# Fitting an antibody Fv to an acyl carrier protein

The target was an acyl carrier protein from Actinomycetes, a member of the family that ferries intermediates during fatty acid and polyketide synthesis. The starting Fv covered its N-terminal helix and an acidic patch, and also touched the C-terminal tail.

Target sequence: MSPSEILTHLTAILVRVAEVDSAAVTADKSFVEDLDVDSLVLVEAVVVAEDEFGVRISDDDMEHISTVGELVGHIERASSSAAGETGPAEAAGVGAGSAGQA

Starting Fv: VH: EVQLVESGGGLVQPGGSLRLSCAASGFDLSERGMNWVRQAPGKGLEWVSYIAKSRDVAYYADSVKGRFTISRDNAKNSLYLQMNSLRAEDTAVYYCARLRYFVPPEPNPDDFDYWGQGTLVTVSS VL: DIVMTQSPLSLPVTPGEPASISCRSSQSVGVNNDVDYLDWYLQKPGQSPQLLIYLASNRASGVPDRFSGSGSGTDFTLKISRVEAEDVGVYYCMQSLGRITFGQGTRLEIK

Computed backbone of the complex, before any changes:
């Protein structure tokens, strides 16, 4: 999955979970400072992203992620690693814009 | 093969409680987010609740918030819906569902939707 | 919530003829004109729903190529090029951009 595709789907997750304007979401934006996403809501969005992309995003990983582009990069790397060896058994929940409600 | 089997439906009076179960086989429930969807008799589909595969993140439709609780027991490979303060409008067939990945990986049997056969809940005096 | 409106609600079709079902959303279900979070389901009599089309136009595995989906933004169409007896049931569109909502359903019948 390309970074552009990941950004599109991550944007949909942020719209659903954090009520962010989709037009405001670009790779250079900070979740807290630019998008006004509080830390608790960000944790929820990350959990939804783990399910939707079939990846793992640990608390340690999140210490190094403050911008949308940084999270996109992590998802890209984690997706490549999962697809290479363990297969895509990781469940995504409902698709982007799934049943989750923030 | 993947199977989801709901149980625990029945007749209950308004204000009562009921606990639905969904037994999963053919996959590890701990690896997937799960949903409940309901269908009132002769009506369309309504999403009810979602629970993530990890951490205790769960979401609910506004019509059931505060009354219903979704949960999982990964050791039993089972999903649950605790329904309290039931109303006549909660009468429906309740499905548990494992929905496809958001963006499926390359062709893979695990990227299908799977739905149970449903269990009927009737809320009536 | 995003309201999904289907038409027609009842669709009698002669076997072998085409069928078309419309779905309109109260607001766009697309992101950045890139992906439309719109799926189509079929519920055959006495069965659970089954996925036909995901993300507006992609056929789910095992779905015959006589089914196709199109549209973007707020307007979507499911087409069946030649209706067969096994296609009888209720068709739902579903959006997943926001909190999941379904259309009211379109009952397809053989006349």
């Amino acid at each position: 999955m390309s970074p552009s595709e990941i950004l599109t789907h991550l944007t949909a997750i942020l719209v659903r979970v954090a009520e962010v304007d989709s037009a405001a979401v670009t790779a250079d934006k900070s979740f807290v400072e630019d998008l006004d996403v509080d830390s608790l809501v960000l944790v929820e969005a990350v959990v939804v992203a783990e399910d939707e992309f079939g990846v793992r995003i640990s608390d340690d990983d999140m210490e190094h992620i403050s911008t949308v582009g940084e999270l996109v990069g992590h998802i890209e790397r984690a997706s490549s690693s999962a697809a290479g060896e363990t297969g895509p058994a990781e469940a995504a929940g409902v698709g982007a814009g799934s049943a989750g409600q923030a | 093969e993947v199977q989801l089997v709901e149980s625990g439906g029945g007749l209950v009076q308004p204000g009562g409680s009921l606990r639905l179960s969904c037994a999963a086989s053919g996959f590890d429930l701990s690896e997937r987010g799960m949903n409940w969807v309901r269908q009132a008799p002769g009506k369309g589909l309504e999403w009810v609740s979602y629970i993530a595969k990890s951490r205790d993140v769960a979401y609910y439709a506004d019509s059931v918030k505060g009354r219903f609780t979704i949960s999982r027991d990964n050791a039993k490979n089972s999903l649950y819906l605790q329904m309290n303060s039931l109303r006549a409008e909660d009468t429906a067939v309740y499905y548990c569902a494992r929905l496809r990945y958001f963006v499926p990986p390359e062709p893979n049997p695990d990227d299908f939707d799977y739905w149970g056969q449903g269990t009927l809940v009737t809320v009536s005096s | 919530d995003i309201v999904m409106t289907q038409s027609p609600l009842s669709l009698p079709v002669t076997p072998g003829e085409p069928a078309s079902i419309s779905c309109r959303s109260s607001q766009s279900v697309g992101v950045n004109n890139d992906v439309d979070y719109l799926d189509w389901y079929l519920q055959k009599p006495g069965q659970s729903p089954q996925l036909l089309i995901y993300l507006a136009s992609n056929r789910a595995s095992g779905v015959p190529d006589r089914f196709s989906g199109s549209g973007s933004g707020t307007d979507f169409t499911l087409k069946i090029s030649r209706v067969e007896a096994e296609d009888v049931g209720v068709y739902y569109c579903m959006q997943s951009l926001g909190r999941i909502t379904f259309g009211q359903g379109t009952r397809l019948e053989i006349k």

Residues are numbered sequentially along each chain. Those marked VH or VL belong to the binder, and the rest to the target. Every structure, and every gain, loss or tie, was a computational estimate rather than a measurement.

## CDR-H2 and the acidic patch

The first design carried VH S54R, and predicted affinity increased sharply. The serine had only grazed Val47 and Glu50. Arginine formed salt bridges with Glu50 and Asp59 and hydrogen-bonded to the Ile57 backbone, which apparently outweighed having Arg56 nearby. This became the current lead.

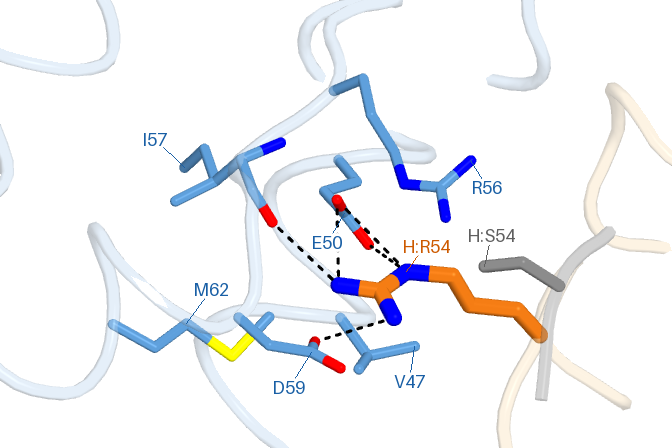
VH S54R beside Glu50, Arg56, Ile57 and Asp59, with the old side chain gray, the new one orange and target residues blue. The close-ups each come from a single predicted structure, whose polar contacts are dashed; the description keeps to bonds found in a majority of the models.

Next door, VH K53S was predicted to be beneficial and was carried forward. Lysine had lain against Glu50 and Asp51 and bonded to the Val55 backbone. With a shift in pose, serine kept the main-chain bond to Asp51 and added hydrogen bonds to Asp51 and Arg56. A short hydroxyl, able to donate and accept, plausibly suited that mixed-charge spot.

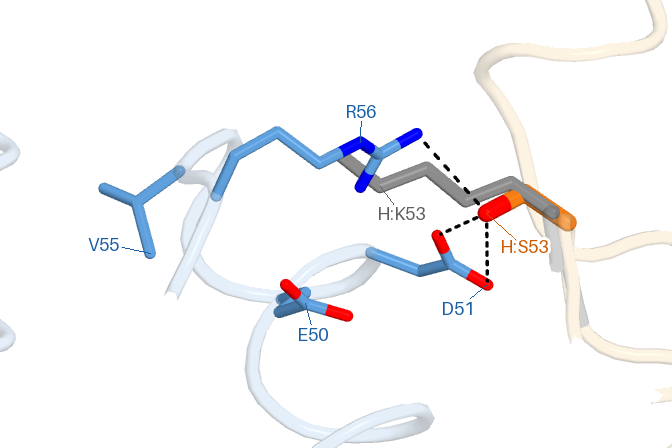
VH K53S with Glu50, Asp51, Val55 and Arg56.

Combining VH S53N with VL L97Y made predicted binding much weaker. Asparagine lost the serine's hydrogen bonds, while tyrosine only skimmed Ala12 and Val15, where the CDR-L3 leucine had nestled. Either edit could have been responsible.

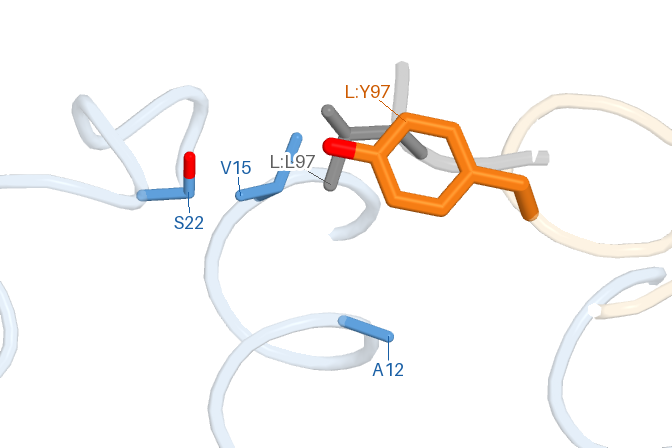
VL L97Y near Ala12, Val15 and Ser22.

## The CDR3 loops and CDR-H2

The design with VH Y101P and VL G98W scored above the current lead and replaced it. Proline kept the tyrosine's contact with Glu52 but not Asp51, and its CDR-H3 neighbors VH Phe102 and VH Val103 gained main-chain hydrogen bonds to Glu52. Tryptophan covered Val15, where glycine had merely brushed Arg16. This design alone could not apportion the credit.

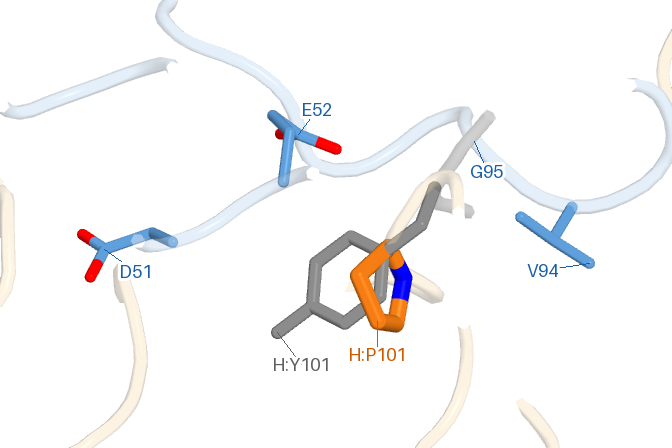
VH Y101P beside Asp51 and Glu52.

VH Y50N plus VH V103P was predicted to be deleterious. The CDR-H2 tyrosine had rested on Ala99 in the tail, whereas asparagine found no stable partner. Proline, lacking an amide hydrogen, lost the valine's backbone bond to Glu52 and traded Phe53 for His9. Both edits may have contributed.

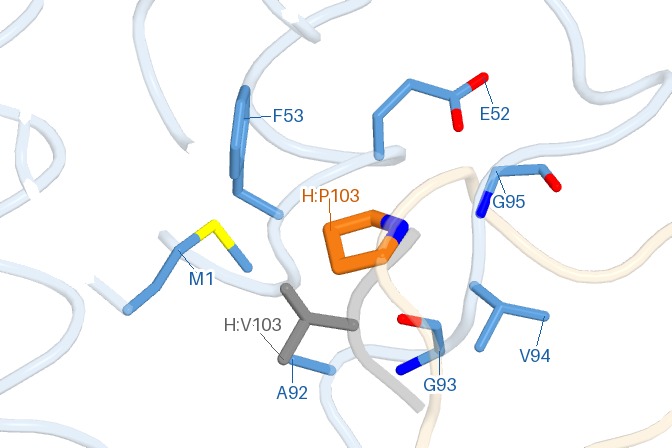
VH V103P near Met1, Glu52 and Phe53, with the old binder overlaid on the new pose.

With VH S53D, predicted affinity decreased steeply. Aspartate gained a salt bridge to Arg56 but lost the serine's bonds to Asp51 and put a negative charge beside it. Repulsion probably contributed, and the shifted pose also broke CDR-H3 backbone bonds to Glu52.

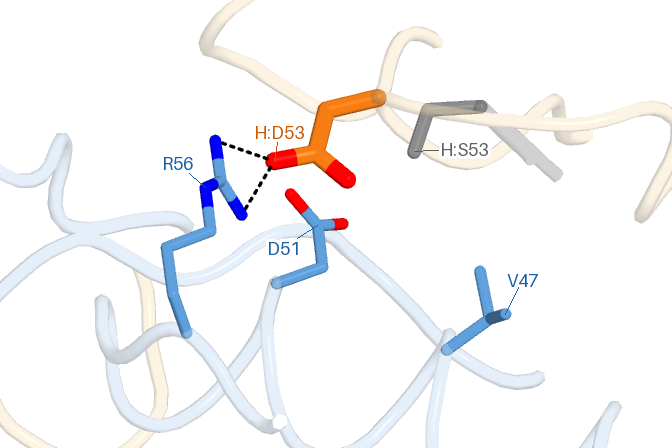
VH S53D with Val47, Asp51 and Arg56.

## CDR-H3, CDR-L1 and their neighbors

VH R54Q together with VL Y37N scored far below the current lead. Neutral glutamine gave up the salt bridges to Glu50 and Asp59. In CDR-L1, asparagine lost the tyrosine's hydrogen bond to His9 and hardly reached Ala12. The arginine's earlier benefit made its removal a likely contributor.

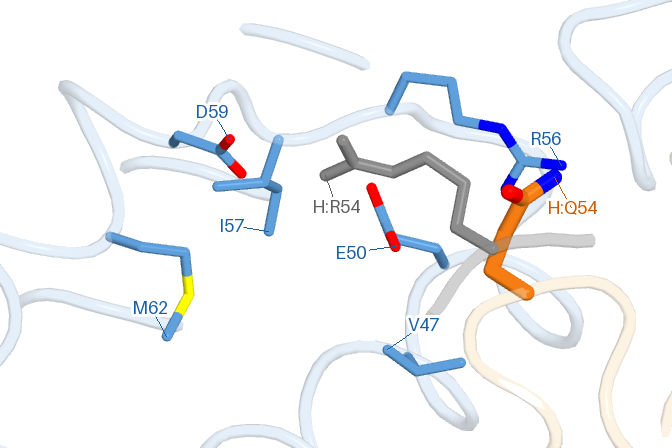
VH R54Q near Glu50, Arg56, Ile57 and Asp59.

VH P101T was predicted to be neutral, so proline stayed. Threonine sat against Glu52 as proline had. Two neighboring main-chain bonds to Glu52 disappeared while VH Phe102 gained contact with Phe53, suggesting those bonds were not indispensable.

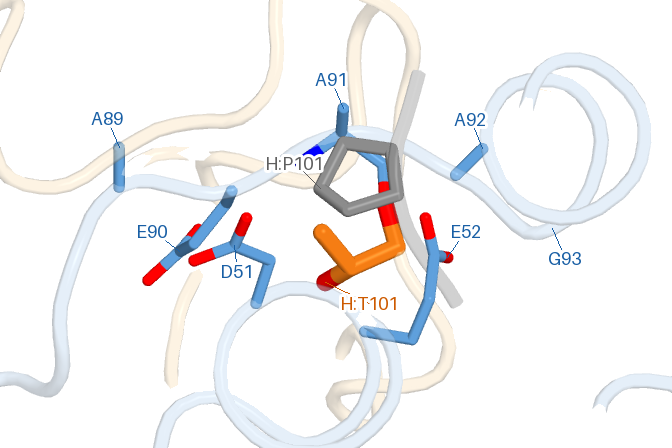
VH P101T beside Asp51 and Glu52.

Pairing VH F102H with VL Y37L was predicted to be severely damaging. Phenylalanine had lain across His9, Ile13 and Glu52, but the more polar histidine scarcely met Glu52. Leucine retained Ala12 and lost His9. Both rings had thus left His9, though their separate costs were unresolved.

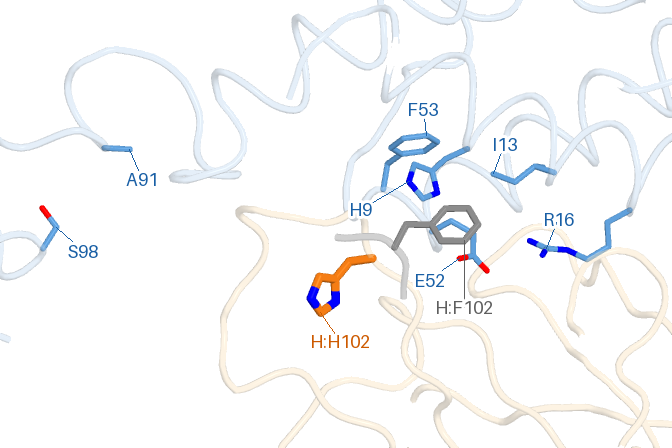
VH F102H with His9, Ile13 and Glu52.

The reversion VH P101Y weakened predicted binding. Tyrosine still touched Glu52 and added Ala89, but the pose moved. Because VL Trp98 remained, this showed that proline helped in its own right. The same main-chain bonds vanished as with threonine, so bulk may have been the real difference.

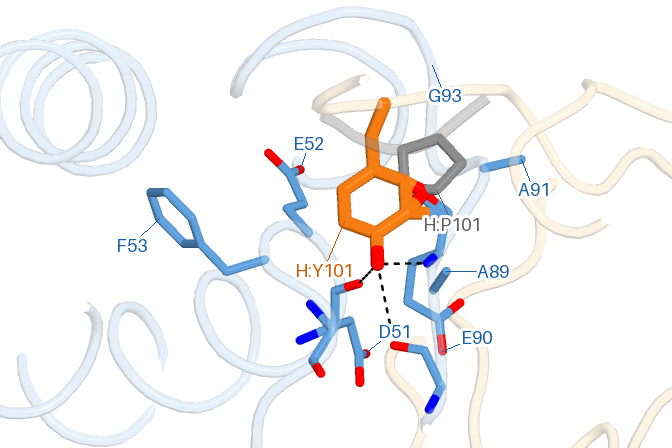
VH P101Y near Glu52 and Ala89.

For VH Y59T with VL L97R, predicted affinity fell a long way. The CDR-H2 tyrosine had hydrogen-bonded to Glu44 and leaned on Gln101 and Ala102, and threonine kept none of this. Arginine lost the leucine's nonpolar fit against Ala12 and Val15. Neither edit was tested alone.

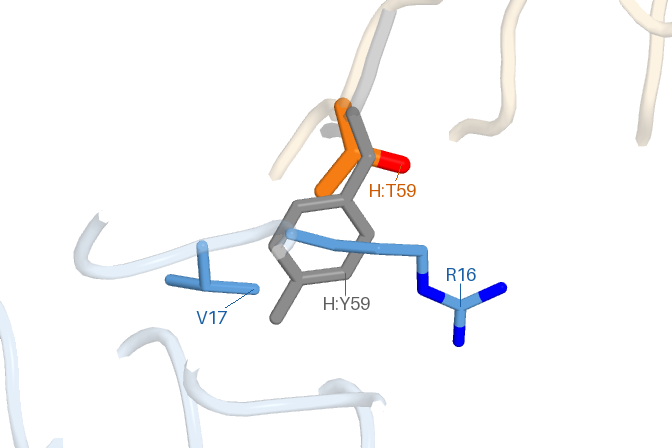
VH Y59T near Arg16 and Val17, with the old binder overlaid on the new pose.

VH R100W scored below the current lead. Arginine had made only glancing contacts with Glu52 and the tail, while tryptophan settled on Gly97 and Ser98. The pose shifted and VH Val103 lost Met1 and its bond to Glu52, but the tolerated threonine design shared those losses, leaving the cause unclear.

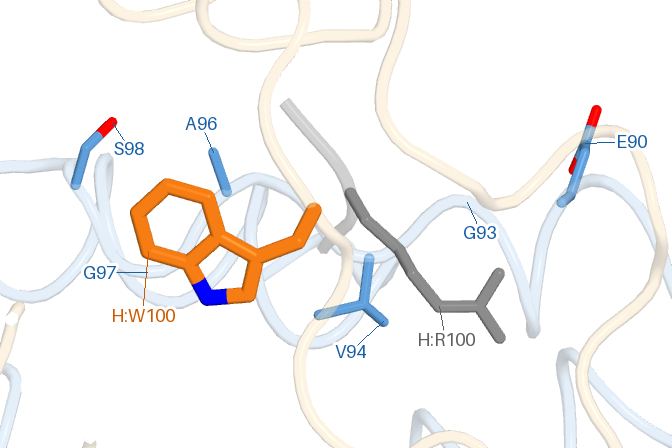
VH R100W beside tail residues including Gly97 and Ser98.

## Around Asp51 and His9

Restoring lysine with VH S53K was predicted to be strongly deleterious. It touched Asp51 but made none of the serine's hydrogen bonds, and CDR-H3 loosened from Glu52. This agreed with the earlier preference for serine.

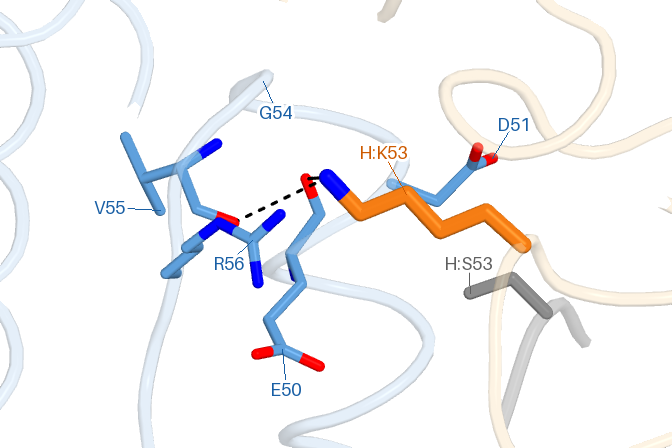
VH S53K with Glu50, Asp51 and Arg56.

Predicted binding was far weaker with VL Y37R. Arginine kept the hydrogen bond to His9 and added a salt bridge to Glu52, but lost Ala12. In the altered pose, VH Phe102 left Ile13 and VH Tyr59 lost its bond to Glu44, so the long cation perhaps unsettled other contacts.

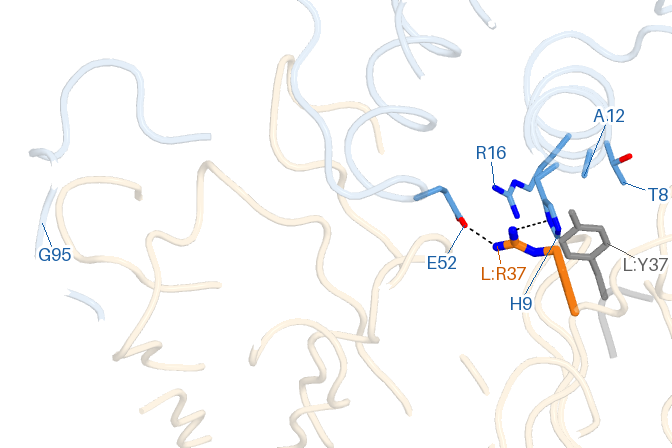
VL Y37R near His9, Ala12 and Glu52.

VL Y37D was predicted to be tolerated, with no clear gain, and was not kept. Aspartate preserved the His9 hydrogen bond without the ring's packing. The pose changed, and new contacts from VH Tyr59 to Arg16 and VH Lys65 to Glu19 may have offset lost bonds to Glu44 and Arg56.

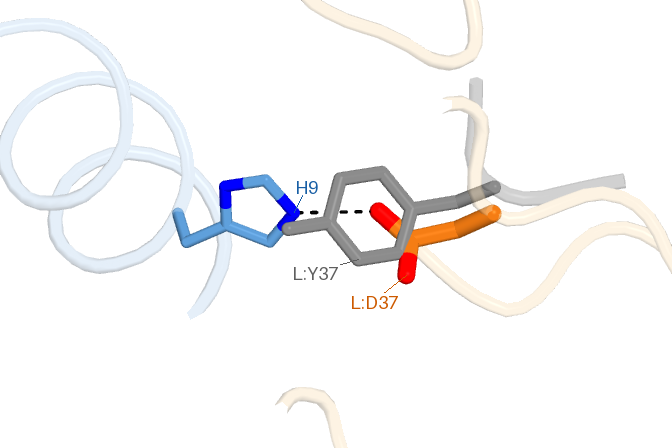
VL Y37D beside His9, with the old binder overlaid on the new pose.

VH S53R brought a large decrease in predicted affinity. Arginine kept the main-chain bond to Asp51 and formed a salt bridge with it, but replaced the serine's hydrogen bond to Arg56 with a like-charge encounter. Every alternative to serine here was larger and lacked its paired hydrogen bonds, suggesting that fit mattered more than charge.

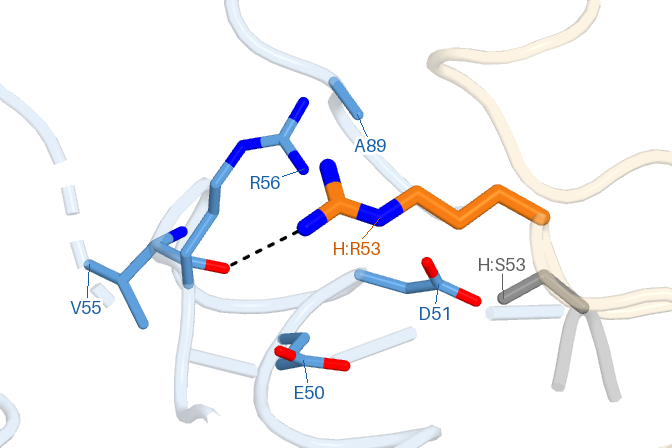
VH S53R with Glu50, Asp51, Val55 and Arg56.

## What this target wants from a binder

The best design carried VH K53S, VH S54R, VH Y101P and VL G98W. It scored far above the start, with a confidently predicted interface.

Final Fv: VH: EVQLVESGGGLVQPGGSLRLSCAASGFDLSERGMNWVRQAPGKGLEWVSYIASRRDVAYYADSVKGRFTISRDNAKNSLYLQMNSLRAEDTAVYYCARLRPFVPPEPNPDDFDYWGQGTLVTVSS VL: DIVMTQSPLSLPVTPGEPASISCRSSQSVGVNNDVDYLDWYLQKPGQSPQLLIYLASNRASGVPDRFSGSGSGTDFTLKISRVEAEDVGVYYCMQSLWRITFGQGTRLEIK

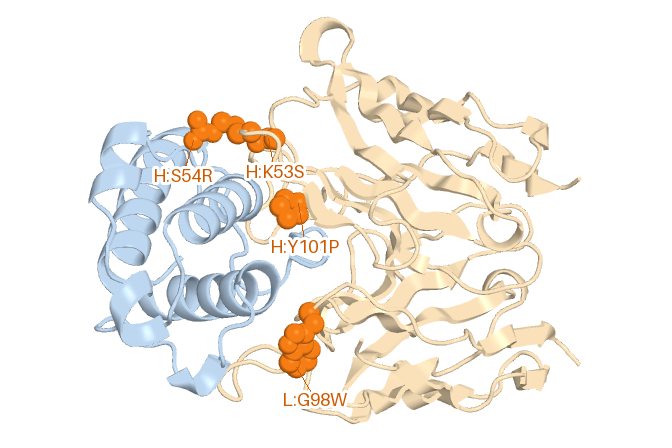
The final complex, with the target pale blue, the binder pale orange and side chains changed from the start as orange spheres.

At the acidic patch, the predictions favored arginine at VH 54, reaching Glu50 and Asp59, and a small hydroxyl at VH 53, linking Asp51 and Arg56. Beside Glu52, they favored a compact proline or threonine at VH 101. On the N-terminal helix, VL 37 accepted tyrosine or aspartate bonded to His9.

The modelled interface also used nonpolar contacts from VH Phe102, VH Val103, VL Leu97 and VL Trp98, plus the VH Tyr59 bond to Glu44, although these positions were only edited in pairs.

The predictions argued against larger or charged residues at VH 53, bulky aromatics at VH 100 and VH 101, and arginine at VL 37. A new salt bridge was no guarantee of better predicted binding when it came at the expense of existing contacts.